Designing a small binder for the clock protein KaiB, one change at a time

The target is KaiB from Candidatus Accumulibacter, a member of a protein family best known from the circadian clock of cyanobacteria. The chain modelled here, which may be one domain of the protein, reads: MSKLQLTLYVAGVNDEIRQQVASLGRTMDTEVGLDNWVLDVVDVLEEPEKALQGDVFATPTLVRLVPLPVLKLLGAISQSEKILSIIASDGTGGEGG

The binder is a 64-residue miniprotein that begins as: SEKLYLVIFPDGGAALFIFDENNKLLDIIKVDEGVSEEQLKEMLKEIEEGQKKFEEAKKKYLGQ

Co-folded model of the target and the binder:
Amino acid sequence: MSKLQLTLYVAGVNDEIRQQVASLGRTMDTEVGLDNWVLDVVDVLEEPEKALQGDVFATPTLVRLVPLPVLKLLGAISQSEKILSIIASDGTGGEGG
Amino acid sequence: SEKLYLVIFPDGGAALFIFDENNKLLDIIKVDEGVSEEQLKEMLKEIEEGQKKFEEAKKKYLGQ
């Protein structure tokens, strides 16, 4: 039941980035469910303060904030299904409350 | 103080890239055996270019 919470850091939003973000969103809708994920896109050219706070050193970088532990993926996000198989994977299983 | 990043290659292969505190590459651990040396070299080049763009954006914001 953990919600998948992601931030993507990019340097400029172009058509390739828009396509990759859209593809990732469609894959998340299919595999995780519409209300079970959030993706925040940070353009470091427009929001440098957020980028500096994010502890990233290159773009594009995809950061999974939830579930813990934090996971960072560096480089292009073109392989949406492979990316999701990794970031939605819960290696520890769920902790019952 | 090591930084661990997962890298997904265009063909779907994966590797773990390990960086030091100064963002210098320390090691690469292949997650999938299908990741070739050519793919690693190409990805390192792309990462270096992405780093350069990020650093240029930072300098512009900070007034350097």

The site on KaiB is mostly greasy. Its center is a strand, Leu71 to Leu74, flanked by a loop carrying Phe57 and by a helix with Lys82, Ile83 and Ile86. In the starting model, the binder's first strand pairs with the target's strand through the backbone of Leu6, while its long helix covers Phe57 and Leu52. Charge matters at the edges, where the binder's Asp32 forms a salt bridge with the target's Lys82. Both the structures and the binding effects described here are computed, not measured, and whether any of these designs really binds is unknown.

Each design below changes the template, meaning the best design so far. Edits that improve the prediction join the template; the others are dropped. Try to guess each answer before reading on.

What if the loop residue after the first strand becomes long and charged, p.Pro10Arg? Pro10 meets the target only through a backbone hydrogen bond to Gln79. The edit is predicted to stabilize the complex, and Arg10 joins the template. It keeps the same backbone bond, and nearby Ile8 gains backbone hydrogen bonds with the target's Leu74 and Ala76, while Met43 now touches Gly75. The fuller strand pairing may explain the gain, since the arginine side chain shows no new contact of its own.

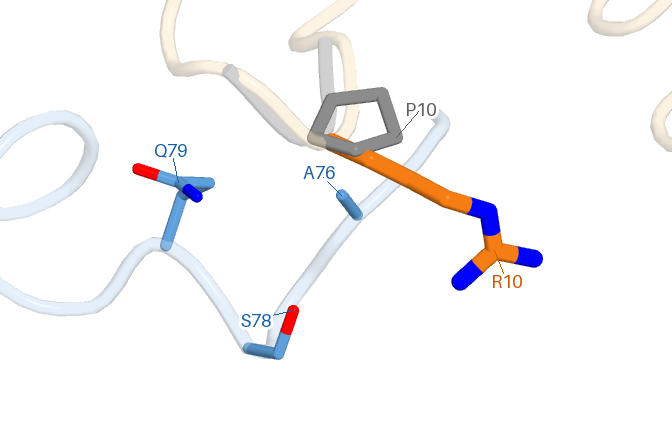
Close-up of p.Pro10Arg with the target's Ala76, Ser78 and Gln79; the old side chain is gray, the new one orange and the target's residues blue. These views use one predicted model apiece and draw its polar contacts as dashes; the text follows the consensus of the predictions, so the two can differ.

Does proline do better at position 10 if a second proline comes with it, p.Arg10Pro plus p.Leu25Pro? Arg10 holds Gln79 by its backbone, and Leu25, in a loop, has no lasting contact with the target. This design scores below the template, which stays unchanged. Pro10 keeps the bond to Gln79 and Pro25 still touches nothing, so the contacts do not explain the loss or divide it between the edits.

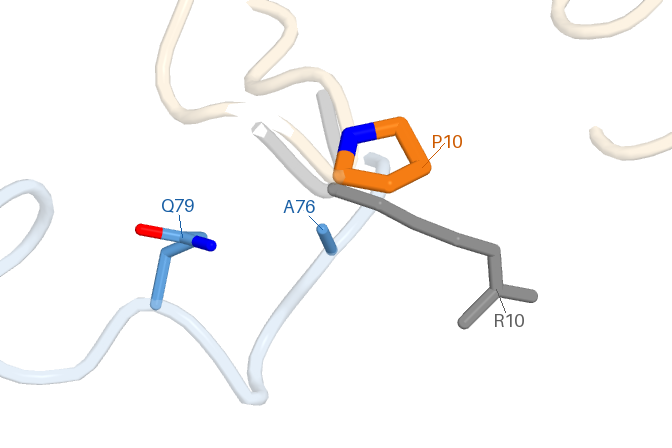
Close-up of p.Arg10Pro with the target's Ala76 and Gln79.

Can the far end of the helix trade its aromatic ring for a plain greasy side chain, p.Tyr61Leu, alongside p.Leu25Pro? Tyr61 lies against the target's Pro48, Glu49 and Leu52, while Leu25 is out of reach. Predicted affinity is lower, and neither edit is kept. Leu61 reaches only Pro48, and the binder's Gly50 loses a backbone hydrogen bond with the target's Thr59. The smaller side chain probably covers less of the target, though the paired edit leaves its share of the loss uncertain.

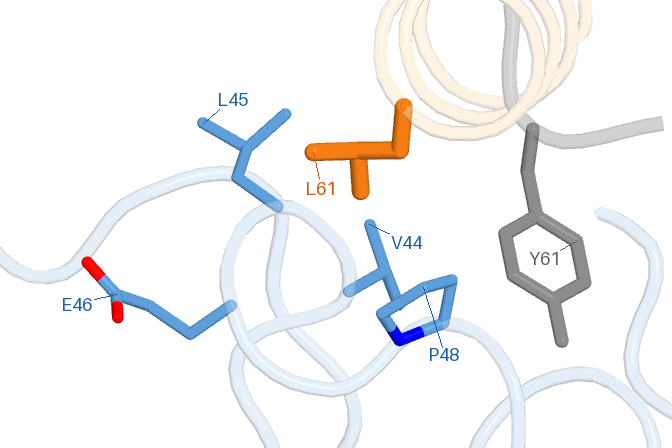
Close-up of p.Tyr61Leu with the target's Val44, Leu45, Glu46 and Pro48, the old binder laid onto the new pose.

What do two loop edits do together, p.Asp11Ser and p.Asn23Ile? Asp11 just grazes the target's Gln79, and Asn23 rests against Phe57. The result is a large predicted loss, so both are dropped. The model does not settle on a trustworthy placement for this variant, so there are no new contacts to interpret and no way to say which edit does the harm.

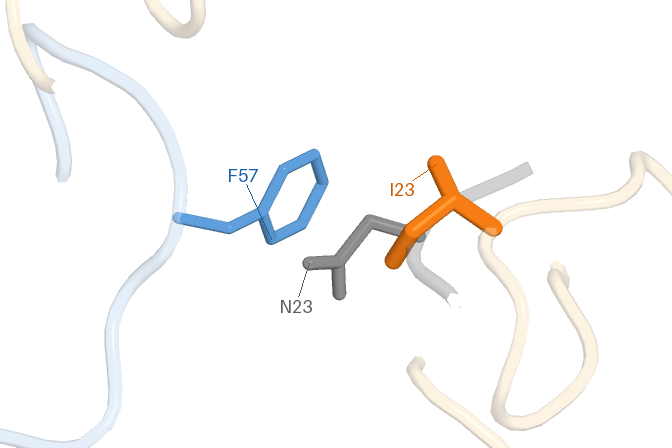
Close-up of p.Asn23Ile with the target's Phe57, the variant laid onto the earlier design's pose.

Two polar or small positions could become greasier: what do p.Val31Leu and p.Gln51Ile do? Val31, in a loop, makes no lasting contact, and Gln51, on the helix, lies against the target's Phe57. The pair scores far above the template, and both edits are carried forward. The binder shifts on its target. Leu31 now reaches Ile86, Ile51 stays on Phe57, and Leu4 and Leu6 both gain contact with Leu71, with Leu4 also bonding to Lys72 through the backbone. Ile8 gives up its backbone bonds to Leu74 and Ala76 and its contact with Gln79. Greasy side chains suit this nonpolar surface, which is a likely reason, but the two edits cannot be credited separately.

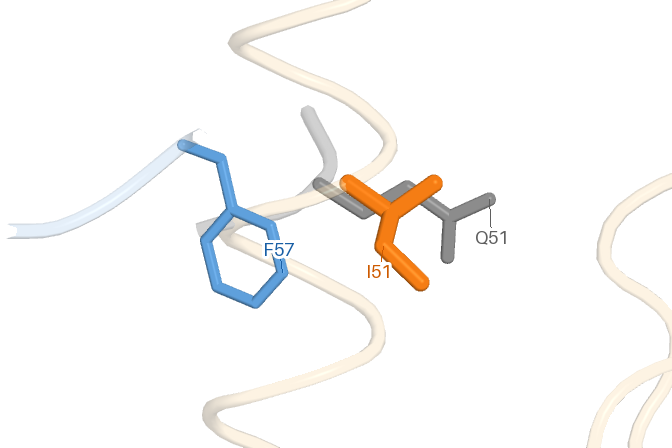
Close-up of p.Gln51Ile with the target's Phe57, the old binder laid onto the new pose.

How much depends on the tyrosine in the first strand, if it becomes a smaller, more polar ring, p.Tyr5His? Tyr5 touches the target's Phe57, Lys72 and Leu74. The edit is predicted to destabilize the complex strongly, and Tyr5 stays. The pose shifts: His5 sits against Pro69 and Leu71 and bonds to Lys72 through its backbone, while Leu4 and Leu6 lose their contacts with Leu71. Losing the tyrosine's contact with Phe57 probably contributes.

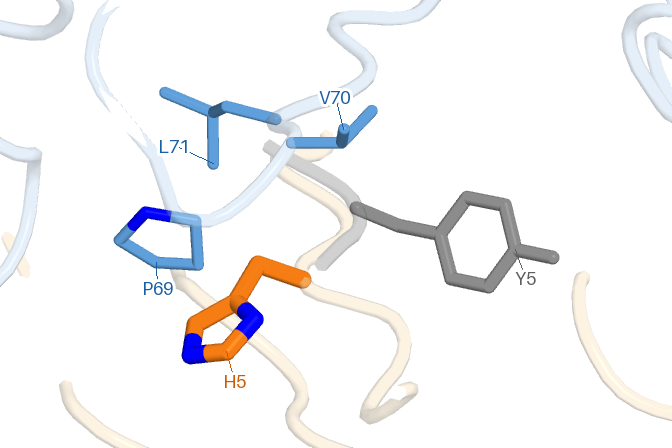
Close-up of p.Tyr5His with the target's Pro69, Val70 and Leu71, the old binder laid onto the new pose.

Does leucine at position 61 fare differently on the new template, now with p.Gly13Lys beside p.Tyr61Leu? Gly13, in the second strand, is clear of the target, and Tyr61 now touches only Leu52. The answer is a large predicted loss, and the template stands. Lys13 finds no partner and Leu61 still meets Leu52. Ile8 gains a backbone bond with Leu74 but loses its contacts with Leu73 and Ile83. That thinner greasy contact may matter, though neither edit can be singled out.

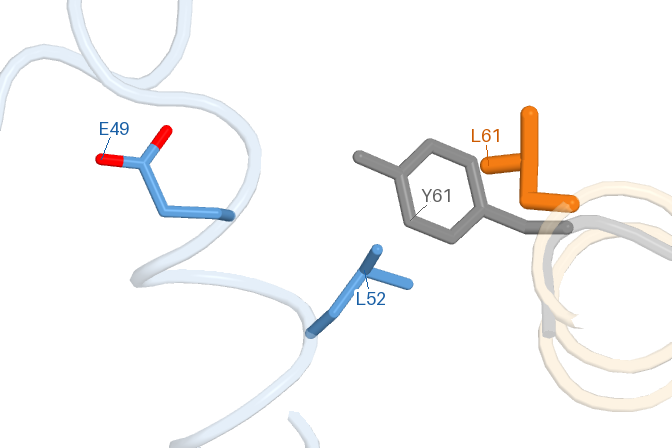
Close-up of p.Tyr61Leu with the target's Glu49 and Leu52.

And a branched side chain there, p.Tyr61Ile, together with p.Gly50Ser? Gly50, on the helix, only brushes Phe57, and Tyr61 covers Leu52. Predicted affinity is much lower, so both edits are set aside. On paper little is lost: Ser50 now rests on Phe57, Ile61 stays on Leu52, and Ile8 gains a backbone bond to Leu74. The contacts do not account for the result.

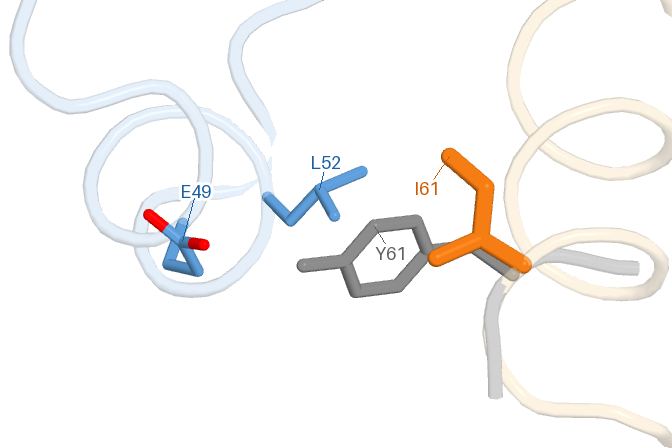
Close-up of p.Tyr61Ile with the target's Glu49 and Leu52.

What if position 50 is changed alone, and to something large and greasy, p.Gly50Ile? The glycine has only its slight contact with Phe57. This design falls far below the template, and Gly50 remains. Ile50 does settle against Phe57, and the binder's Glu55 is no longer close to the like-charged Asp55 of the target, yet neither change rescues it. The added bulk may crowd a spot that suits a residue with no side chain.

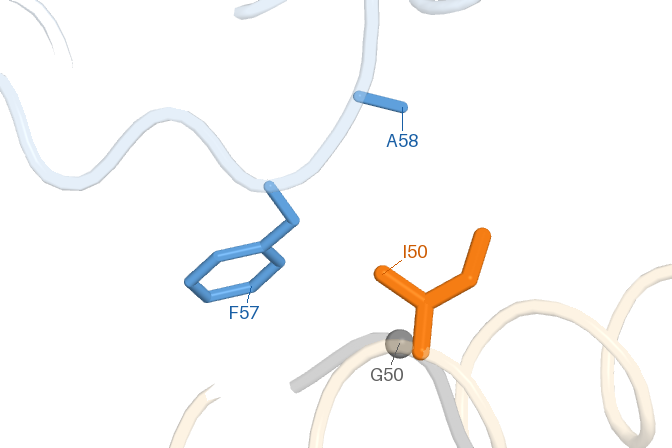
Close-up of p.Gly50Ile with the target's Phe57 and Ala58.

Could a positive charge replace the strand's tyrosine, p.Tyr5Arg? Tyr5 still spans Phe57, Lys72 and Leu74. The model predicts a large loss, and the edit is rejected. As the pose shifts, Arg5 forms a salt bridge with the target's Asp90, touches Pro69 and Leu71, and bonds to Lys72 through its backbone. The new salt bridge apparently does not repay the lost aromatic contact with Phe57.

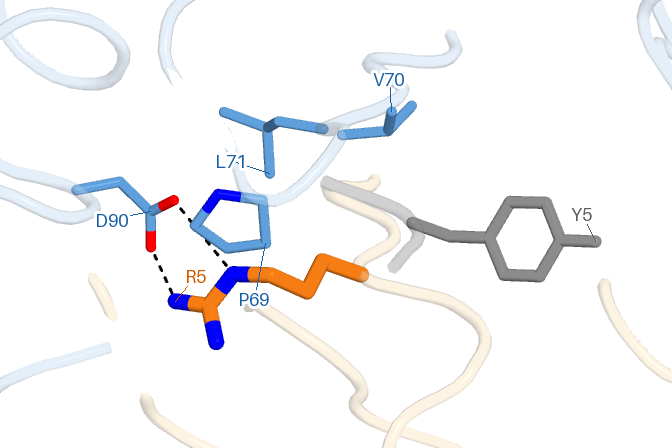
Close-up of p.Tyr5Arg with the target's Pro69, Val70, Leu71 and Asp90, the old binder laid onto the new pose.

Would a bigger ring serve, p.Tyr5Trp, with p.Asp32Met in the loop? Tyr5 has the contacts just described, and Asp32 holds the target's Lys82 in a salt bridge. The pair is predicted to destabilize the complex by a wide margin, leaving the template as it was. The placement is too uncertain to read contacts from. Methionine carries no charge, so it cannot replace the salt bridge, but how much of the loss comes from Trp5 stays open.

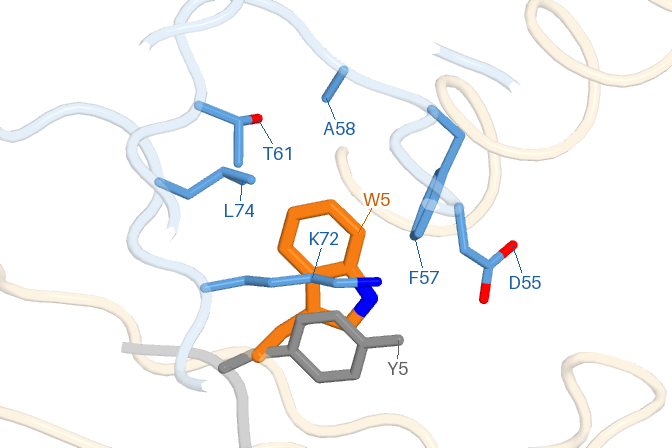
Close-up of p.Tyr5Trp with the target's Asp55, Phe57, Ala58, Thr61, Lys72 and Leu74.

Is the full size of the isoleucine on the helix needed, or will p.Ile51Val do? Ile51 lies against Phe57. The valine design scores below the template, a plain loss rather than a large one, and Ile51 stays. Val51 touches the same Phe57, but it is one carbon smaller and probably fills the space there less well.

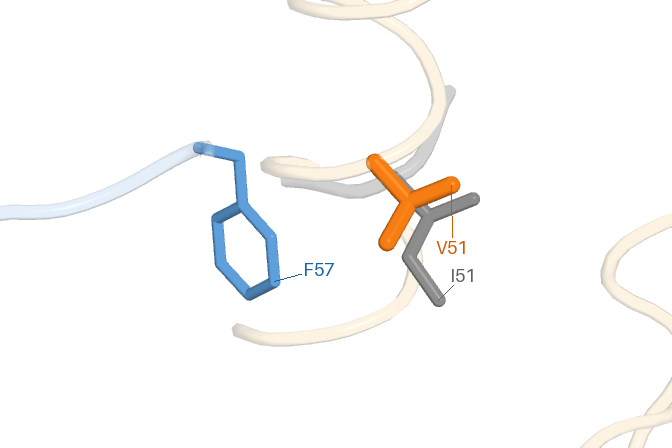
Close-up of p.Ile51Val with the target's Phe57.

What follows from p.Asp32Pro combined with p.Phe54Tyr, which adds a hydroxyl to a buried ring? Asp32 pairs with Lys82, and Phe54, on the helix, touches the target's Leu52, Asp55, Val56 and Phe57. Predicted affinity drops sharply, and neither edit survives. Again the modelled pose is not reliable enough to list contacts. Proline has no charge to offer Lys82, which may be part of the cause, but the edits are not separated.

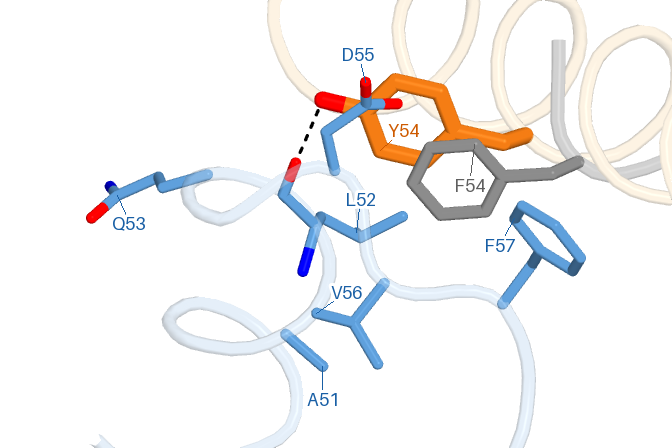
Close-up of p.Phe54Tyr with the target's Ala51, Leu52, Gln53, Asp55, Val56 and Phe57.

Can one positive charge stand in for another, p.Arg10Lys, with p.Leu25Pro tried once more? Arg10 now has only a glancing contact with Gln79, and Leu25 has none. This time there is a predicted gain, and Lys10 and Pro25 both enter the template. Lys10 meets Gln79 as lightly as arginine did, and Pro25 remains away from the target. The contacts give no reason for the improvement, and the two edits share it.

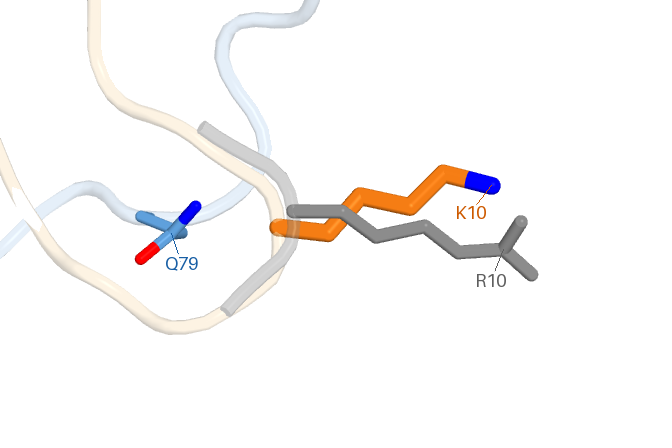
Close-up of p.Arg10Lys with the target's Gln79.

What if the first strand loses a large greasy side chain, p.Leu6Ala, while its end changes by p.Phe9Leu? Leu6 covers Leu71, Leu73 and Ile86 and bonds to Lys72 and Leu74 through its backbone; Phe9 bonds to Gln79 through its own. The double edit scores far below the template and is discarded. All those backbone bonds survive, and Ile8 gains one to Leu74, but Ala6 touches only Leu73 and Tyr5 loses Leu74. The shrunken greasy contact is the likely reason, with some doubt left by Leu9.

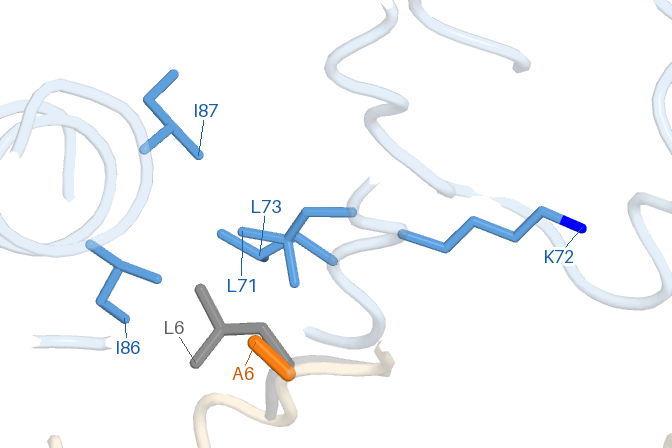
Close-up of p.Leu6Ala with the target's Leu71, Lys72, Leu73, Ile86 and Ile87.

Does a flexible, unringed side chain work on the helix, p.Phe54Met, again with p.Phe9Leu? Phe54 has its four contacts around Phe57, and Phe9 its backbone bond to Gln79. The outcome is a predicted loss, plain but not large, and the template holds. Leu9 keeps the backbone bond, while Met54 touches only Asp55 and Phe57. Losing the ring and its contacts with Leu52 and Val56 may explain the drop, though Leu9 could also play a part.

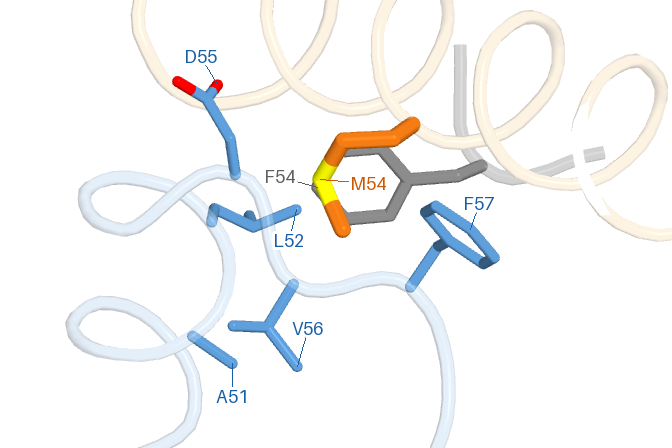
Close-up of p.Phe54Met with the target's Ala51, Leu52, Asp55, Val56 and Phe57.

And the same p.Phe54Met with p.Leu31Ile instead? Leu31 lies against Ile86, and Phe54 is as before. The complex is again predicted to be less stable, by a plain margin, and neither edit is adopted. Ile31 keeps Ile86, and Met54 again reaches only Asp55 and Phe57. Ile8 gains backbone bonds to Leu74 and Ala76 but loses Ile86, while Ile47 picks up Phe57. The reduced contact at position 54 fits the loss, without proving that it is the cause.

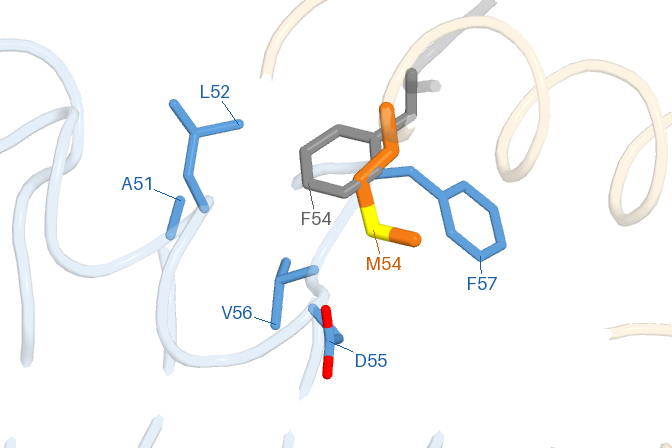
Close-up of p.Phe54Met with the target's Ala51, Leu52, Asp55, Val56 and Phe57.

The best design is therefore the template that gained Lys10 and Pro25. It differs from the start by p.Pro10Lys, p.Leu25Pro, p.Val31Leu and p.Gln51Ile, and it scores far above it, with a confidently modelled interface. Its sequence is: SEKLYLVIFKDGGAALFIFDENNKPLDIIKLDEGVSEEQLKEMLKEIEEGIKKFEEAKKKYLGQ

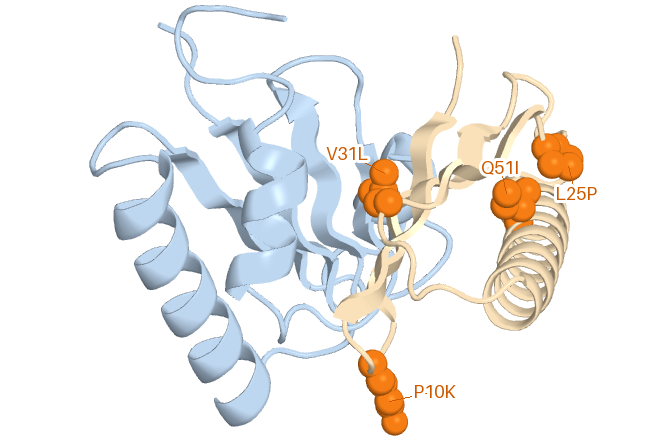
The whole final complex, with the target pale blue, the binder pale orange and the side chains that differ from the start shown as orange spheres.

What does this target want from a binder? The predictions favor a first strand that pairs with Lys72 and Leu74 through its backbone and presents greasy side chains. Position 5 wants tyrosine: histidine and arginine each lose heavily on their own, and tryptophan loses in company. Position 6 appears to want a large greasy residue such as leucine.

On the helix, position 51 favors isoleucine over the smaller valine, facing Phe57. Position 54 seems to want phenylalanine, and position 61 tyrosine, although every replacement at these two came with another edit. Position 50 is best left as glycine, since isoleucine alone costs a great deal.

In the loops, leucine at 31 offers contact with Ile86, and an aspartate at 32 gives Lys82 a partner; both preferences rest on paired edits. At position 10, arginine improves on proline, and lysine also serves, for reasons the contacts leave unclear. Proline at 25 appears in losing and winning designs alike, so its own effect is unresolved.

The things to avoid are shrinking the greasy contacts, trading the strand's tyrosine for charge, and adding bulk at Gly50. A new contact is not enough by itself: several designs gain one and are still predicted to bind less well.